# Nanobody design review: the KH-like domain of GTPase Der

The target is the KH-like domain of GTPase Der from Mycoplasmoides gallisepticum.

Target sequence: IKISTSLLNDVVQKAHMINQPPIFNGNRLSITYTTQAQGQIPTFVLFCNNPDYLHFSYARYLENKIREAFGLSYVPITLYFKSKN

Starting nanobody: AVQLQASGGGFVQPGGSLRLSCAASGFTSSIGMMGWFRQAPGKEREFVSYIHWSTGSTYYEDSVKGRFTISRDNSKNTVYLQMNSLRAEDTATYYCAATPRGLISFLNLSIYYWGQGTQVTVSS

In silico complex, binder last:
């Protein structure tokens, strides 16, 4: 199943605005763009400032919001946080 | 190839302590997180604890908070789990796990590199 990149970004950016990630070393994780990678298990690539700012609980929050929006409850999915060049 | 070598399991009485260790080798990219899952017979593998490799930040499943401590030795690519005040419900096979930087999933366990299990048995 492939999700439209525009719908995916709308969901992720809204979730990111509603619940800001925790501060790490004076910085917050900032997600700028999300796309879906190829594969049988839905894999979402979240481009961000620095994957080292990721907290476990925040990744769970984003995963739950994606599942809710696209009907993926109880479906294995993968999040991949990557820095921009 | 990535290999995770876990050790330190054993047989212990309730209230006792064990220290697990897990050494990582063969990573071609940086380690993102290393940690521990456990699986009792007939149950799903469950998260126990992990440590963020670059920063040392730690996270614990609620039932082990205050009793288990995860730590790392970056020079040896090794993670440790100090388990204190052990209870019968802590009995399980403990699995070391690691991910590349930035990769996470709560239901897709195939993204993790896994070590062989080490048995922890807590019984009087």
């Amino acid at each position: 199943i492939k999700i439209s990149t525009s719908l995916l970004n709308d969901v992720v950016q809204k979730a990111h605005m509603i619940n800001q990630p925790p501060i790490f070393n004076g910085n917050r994780l900032s997600i700028t763009y999300t796309t879906q990678a190829q594969g049988q298990i839905p894999t979402f690539v979240l481009f961000c400032n620095n994957p080292d700012y990721l907290h476990f609980s925040y990744a769970r929050y984003l995963e739950n919001k994606i599942r809710e929006a696209f009907g993926l409850s109880y479906v294995p999915i993968t999040l991949y946080f990557k820095s921009k060049n | 190839a990535v290999q995770l070598q876990a050790s330190g399991g054993g047989f212990v009485q309730p209230g006792g302590s064990l220290r697990l260790s897990c050494a990582a080798s063969g990573f071609t990219s940086s380690i993102g997180m290393m940690g521990w899952f456990r699986q009792a017979p007939g149950k799903e593998r469950e998260f126990v604890s992990y440590i963020h490799w670059s920063t040392g930040s730690t996270y614990y499943e609620d039932s082990v908070k205050g009793r288990f401590t995860i730590s790392r030795d970056n020079s040896k690519n090794t993670v440790y789990l100090q388990m204190n005040s052990l209870r019968a419900e802590d009995t399980a096979t403990y699995y070391c796990a690691a991910t590349p930087r930035g990769l996470i999933s709560f239901l897709n366990l195939s993204i993790y590199y896994w070590g062989q299990g080490t048995q922890v048995t807590v019984s009087s």

All structures and binding effects here are computed, and would need experiments to confirm them.

## CDR3 along the target's helix and strand

The first step mutates the binder's phenylalanine 106 to leucine (numbering runs sequentially along each chain), and judged against the starting sequence, it confers diminished predicted binding. Phe106, in CDR3, lies against Phe56, Ala59, Arg60 and Glu63 on a target helix. Leucine stays hydrophobic but gives up the flat aromatic ring. The variant cannot be placed reliably on the target, so the cause of the loss is uncertain. The starting design remains the parent sequence, the best so far and the base for the next mutation.

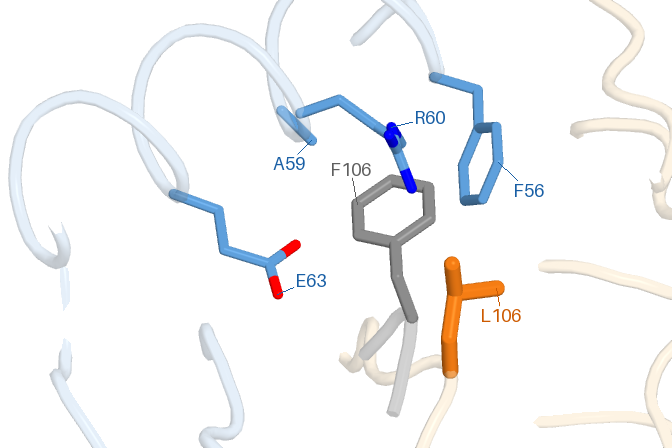
Phenylalanine 106 to leucine, with the old side chain in gray, the new one in orange, and target residues Phe56, Ala59, Arg60 and Glu63 in blue. Here and below, any dashes link polar atoms that lie close in one sampled model; the text follows the consensus of the predictions, so the two can differ.

In this model, mutating leucine 103 to arginine together with isoleucine 104 to valine appears to leave binding about the same. Arg103 keeps leucine's contact with the target's Tyr80 but loses Thr78. The smaller Val104 retains the backbone hydrogen bond to target Leu79 and still touches Ala59, but gives up packing against Phe56, Leu79 and Phe81. Either that packing matters little or the two mutations offset each other. Neither is carried forward.

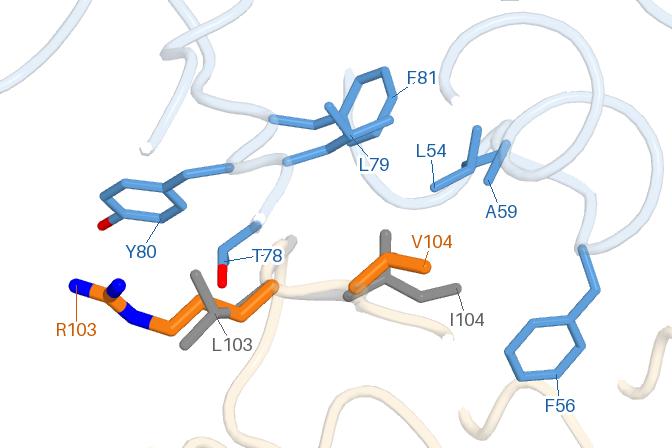
Leucine 103 to arginine and isoleucine 104 to valine, with target residues including Phe56, Ala59, Leu79 and Tyr80.

Mutating serine 105 to tyrosine is predicted to destabilize the complex greatly. Ser105 sits close to the target strand, hydrogen bonding to the backbone of Ile77 and resting against Thr78. No dependable binding geometry emerges for the tyrosine variant. A plausible reading is that a bulky ring cannot fit where serine does, or return its hydroxyl to the same spot. Serine stays.

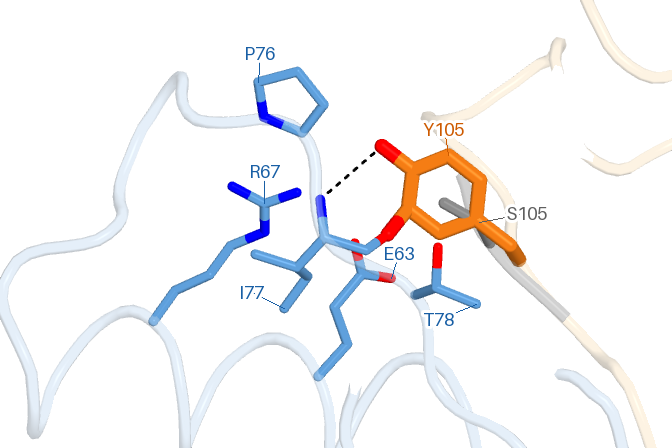
Serine 105 to tyrosine, with target residues Glu63, Arg67, Pro76, Ile77 and Thr78.

Given leucine 103 to arginine paired with isoleucine 111 to proline, the model expects sharply diminished binding. Both original side chains touch the target's Thr78, and the mutant's placement is too uncertain to show what replaces those contacts. Since arginine is tolerated in the earlier pair, suspicion falls on proline, which restricts the backbone and could distort CDR3, though it is not tested alone. The parent sequence is unchanged.

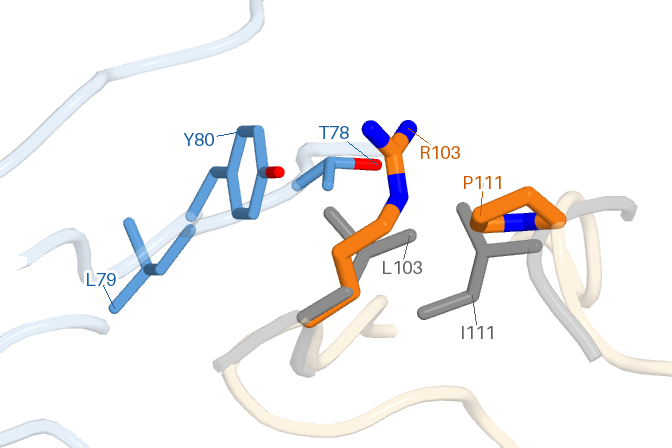
Leucine 103 to arginine and isoleucine 111 to proline, beside target residues Thr78, Leu79 and Tyr80.

## Around the target's Phe56 and Tyr80

There is reason to expect that tyrosine 59 to tryptophan, combined with isoleucine 104 to phenylalanine, makes binding stronger. In CDR2, Trp59 meets the target's Phe56 as tyrosine does, but with a broader ring. In CDR3, Phe104 keeps the backbone bond to target Leu79 and trades contact with Phe81 for Arg60 and Glu63 on the helix.

Nearby, the binder's framework Phe47 joins the packing on Phe56, and its Ser57 gains a hydrogen bond to target His55. Binder Phe106 exchanges packing against Glu63 for a backbone hydrogen bond. Larger aromatic surfaces may cover the helix better, although the credit cannot be divided between the mutations. Both enter the parent sequence.

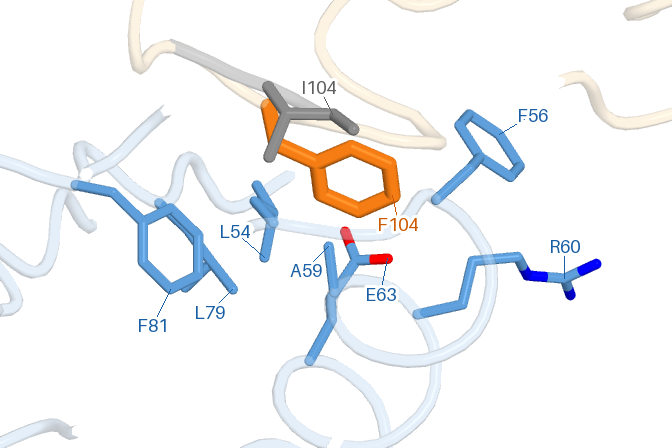
Isoleucine 104 to phenylalanine, with target residues including Phe56, Ala59, Arg60, Glu63 and Leu79.

Judged against this new parent sequence, leucine 103 to lysine confers improved binding in the prediction. Both residues lie against the target's Tyr80, so the contacts alone do not explain the gain. Lysine may lay its hydrocarbon stem along the ring while its charged tip reaches water, which would suit a partly exposed site. Lys103 is carried forward.

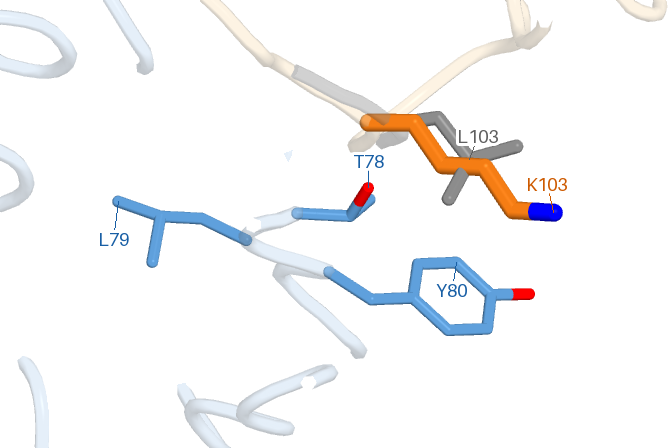
Leucine 103 to lysine, beside target residues Thr78, Leu79 and Tyr80.

In this model, tyrosine 50 to arginine with serine 57 to glycine appears to leave the nanobody far worse at binding. Both positions are in CDR2. Arg50 still touches the target's Phe56, but puts a charge into a largely aromatic cluster. Gly57 has no hydroxyl to bond with target His55, and the binder's His52 also loses its packing on target Leu54. Either mutation could be responsible, and both are dropped.

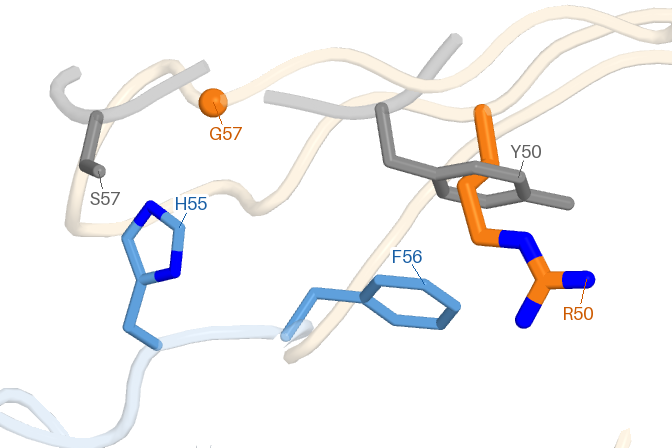
Tyrosine 50 to arginine and serine 57 to glycine, with target residues His55 and Phe56.

The computed outcome of lysine 103 to serine is a much less stable complex. Lysine packs against the target's Tyr80, whereas the serine variant yields no trustworthy bound structure. Leucine, lysine and arginine can all reach that ring, which suggests that the position needs some length of hydrocarbon and that polarity alone is not enough. Lys103 stays.

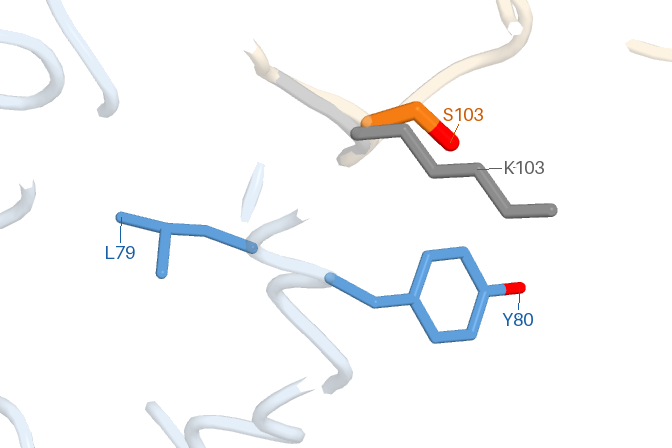
Lysine 103 to serine, beside target residues Leu79 and Tyr80.

## The two ends of the target strand

Given asparagine 108 to aspartate, the model expects greatly diminished binding. Both versions of this CDR3 residue touch the target's Ile41 and hydrogen bond to its Thr78, so no lost contact accounts for the drop. The side chains are nearly the same shape, but aspartate is charged and lacks the amide's hydrogen bond donor. The cost of drawing a carboxylate out of water beside hydrophobic Ile41 is one possible cause. Asparagine is retained.

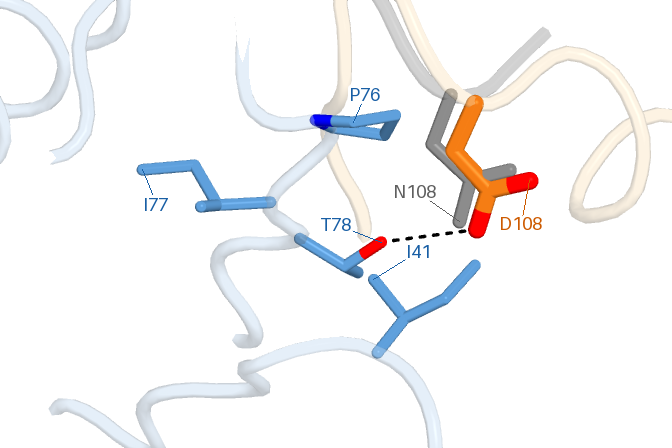
Asparagine 108 to aspartate, with target residues Ile41, Pro76, Ile77 and Thr78.

There is reason to expect that glycine 102 to isoleucine makes binding much weaker. Gly102 forms a backbone-to-backbone hydrogen bond with the target's Phe81, helping to align CDR3 along the strand. The model finds no convincing arrangement for the mutant. A branched side chain may crowd this close approach or disfavor a backbone shape that glycine adopts easily. The parent sequence keeps glycine.

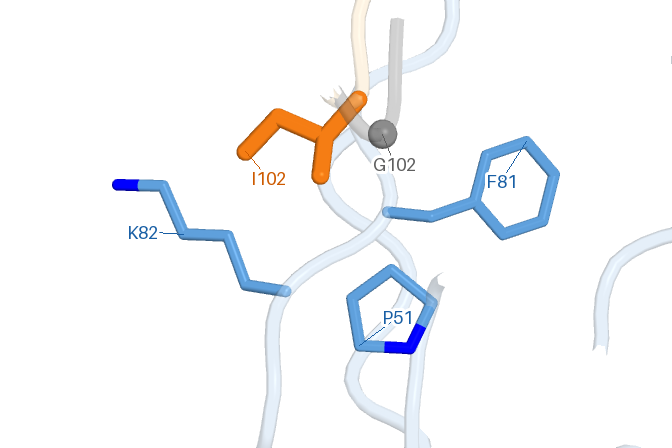
Glycine 102 to isoleucine, with target residues Pro51, Phe81 and Lys82.

## The helix face and the region around target Asp52

Judged against the parent sequence, histidine 52 to leucine with phenylalanine 104 to methionine confers severely diminished predicted binding. In CDR2, His52 hydrogen bonds to the backbone of target Leu54 and packs against Leu54 and His55. Leucine's side chain cannot make that bond, and only grazes the target's Asp52 and Leu54. Met104 keeps the backbone bond to target Leu79 and touches Leu54, Phe56 and Ala59, but no longer reaches Arg60 or Glu63. Both losses may contribute, and the pair is set aside.

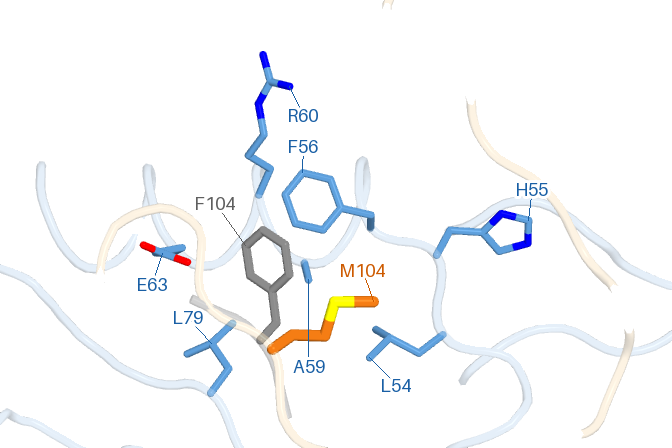
Phenylalanine 104 to methionine, with target residues including Leu54, Phe56, Ala59, Arg60 and Glu63.

In this model, phenylalanine 104 to tyrosine appears to leave the nanobody worse at binding. Tyr104 retains phenylalanine's contacts and adds both packing on the target's Leu79 and a hydrogen bond to its Glu63. The extra contacts do not explain a loss, but the new bond may fail to repay the cost of partly burying a hydroxyl. Phe104 stays.

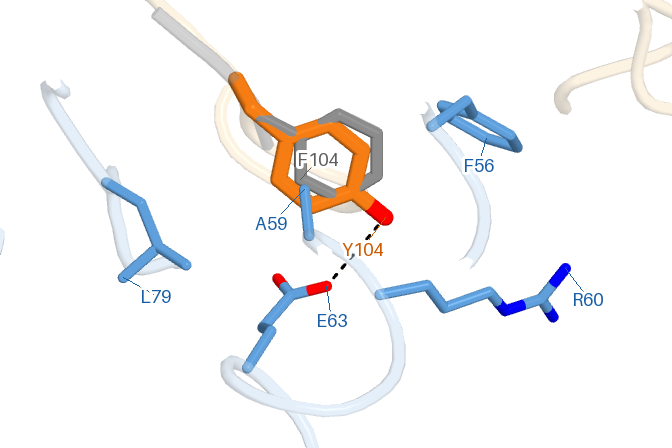
Phenylalanine 104 to tyrosine, with target residues Phe56, Ala59, Arg60, Glu63 and Leu79.

Mutating arginine 101 to tyrosine is predicted to stabilize the complex. Arg101, in CDR3, forms a salt bridge with the target's Asp52, hydrogen bonds to Asn50 and touches Pro51. Tyr101 gives up the salt bridge and the Asn50 bond, but lies against Pro51 and Asp52 and hydrogen bonds to both the backbone and side chain of Asp52.

The binder's neighboring residues adjust. Met33 in CDR1 gains contact with target Leu54 and His55, Ser54 trades packing on target Asp52 for a hydrogen bond, and His52 lets go of Leu54. A rigid ring with a well-placed hydroxyl seems to suit this patch better than a flexible charged chain. Tyr101 joins the parent sequence.

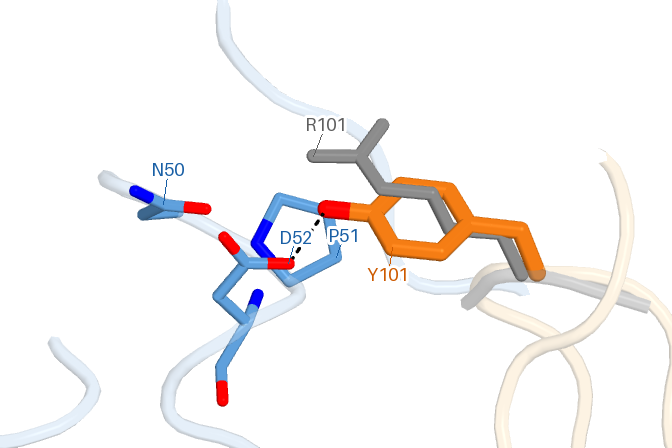
Arginine 101 to tyrosine, with target residues Asn50, Pro51 and Asp52.

## CDR3 beside the target's Arg60 and Arg67

Given phenylalanine 106 to tryptophan, the model expects improved binding. In the current parent sequence, Phe106 rests on the target's Arg60 and bonds through its own backbone to Glu63. Trp106 preserves both interactions and also reaches target Phe56. The larger ring may help, though this step does not establish that the added contact causes the gain. Trp106 is carried forward.

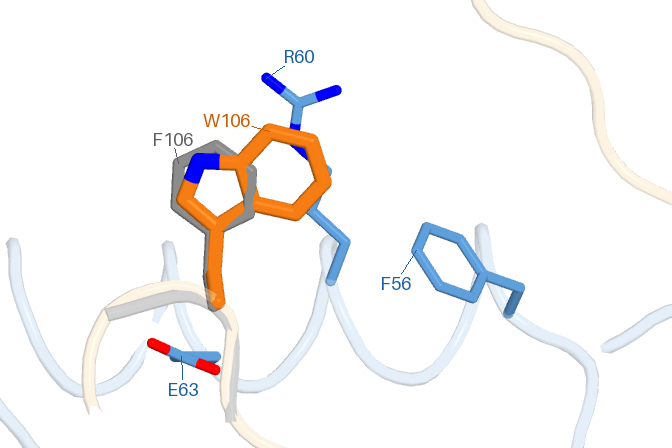
Phenylalanine 106 to tryptophan, with target residues Phe56, Arg60 and Glu63.

There is reason to expect that leucine 107 to arginine makes binding weaker. Leu107 fits against the target's Arg67, Tyr74 and Pro76. Arginine gains a hydrogen bond to the backbone of target Ser73, but loses Tyr74 and Pro76 and brings its positive charge close to Arg67. Contacts shift elsewhere too: binder Ser105 gains a bond to Glu63, while binder Met33 loses His55 and Phe56. Repulsion and lost hydrophobic packing probably outweigh the new bonds. Leucine stays.

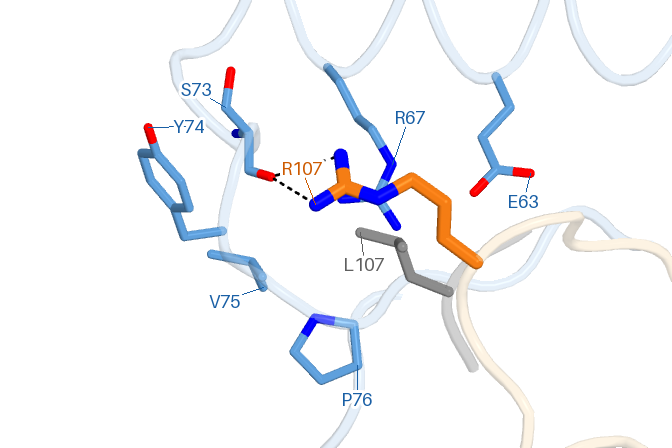
Leucine 107 to arginine, with target residues including Arg67, Ser73, Tyr74 and Pro76.

Judged against the parent sequence, tryptophan 106 to alanine confers essentially no change in predicted binding. Ala106 loses the packing on target Phe56 and Arg60 but keeps the backbone bond to Glu63. The binder's Phe104 gains contact with Glu63, while its Met33 loses target His55 and its His52 loses a bond to the backbone of target Asp52.

A large ring at 106 therefore looks dispensable in this background. The contacts do not explain why alanine matches tryptophan when tryptophan outranks phenylalanine and, in the starting design, leucine falls below it. No simple size rule fits, and Trp106 is retained.

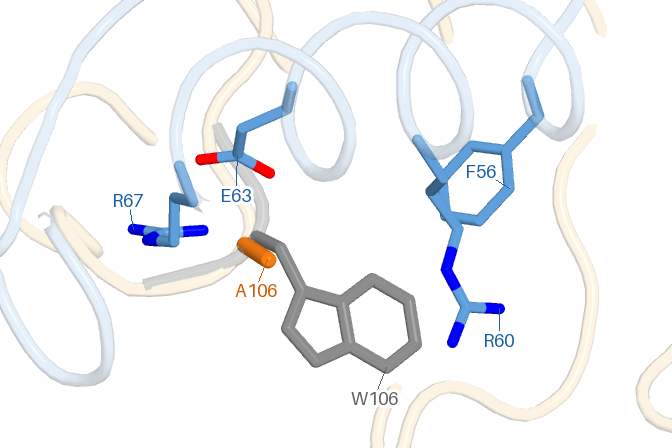
Tryptophan 106 to alanine, with target residues Phe56, Arg60, Glu63 and Arg67.

## The whole interface

The best-ranked design carries tyrosine 59 to tryptophan, arginine 101 to tyrosine, leucine 103 to lysine, isoleucine 104 to phenylalanine and phenylalanine 106 to tryptophan. Its predicted binding is far better than that of the start, and its interface is modelled with confidence.

Final sequence: AVQLQASGGGFVQPGGSLRLSCAASGFTSSIGMMGWFRQAPGKEREFVSYIHWSTGSTWYEDSVKGRFTISRDNSKNTVYLQMNSLRAEDTATYYCAATPYGKFSWLNLSIYYWGQGTQVTVSS

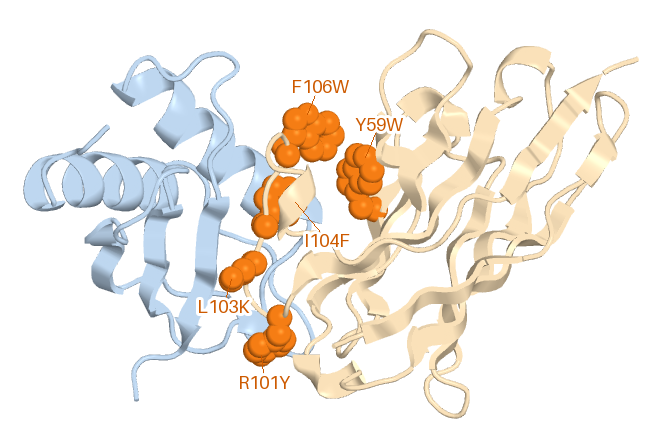
The whole final complex, with the target in pale blue, the binder in pale orange and the side chains that differ from the start as orange spheres.

The predictions favor a CDR3 that follows the target strand closely, with the backbones of Gly102 and Phe104 bonded to the target's Phe81 and Leu79. Along this stretch of the binder they prefer glycine at 102, a small serine at 105 and neutral asparagine at 108. Position 103 does best with a side chain long enough to lie on target Tyr80, with lysine ranking above leucine.

Around the target's Phe56, the favored design gathers Met33 and the aromatic Phe47, Tyr50, Trp59, Phe104 and Trp106, although alanine serves about as well at 106. At target Asp52, it offers hydrogen bonds from Tyr101, His52 and Ser54. Hydrophobic Leu107 covers the target's Tyr74 and Pro76, and Ile111 rests on Thr78.

The predictions disfavor bulk at binder positions 102 and 105, serine at 103, a ring hydroxyl at 104, positive charge at 107 and negative charge at 108. Leucine at 106 ranks poorly in the starting background. Proline at 111, arginine at 50, glycine at 57, leucine at 52 and methionine at 104 also warrant caution, though each is seen only alongside another mutation.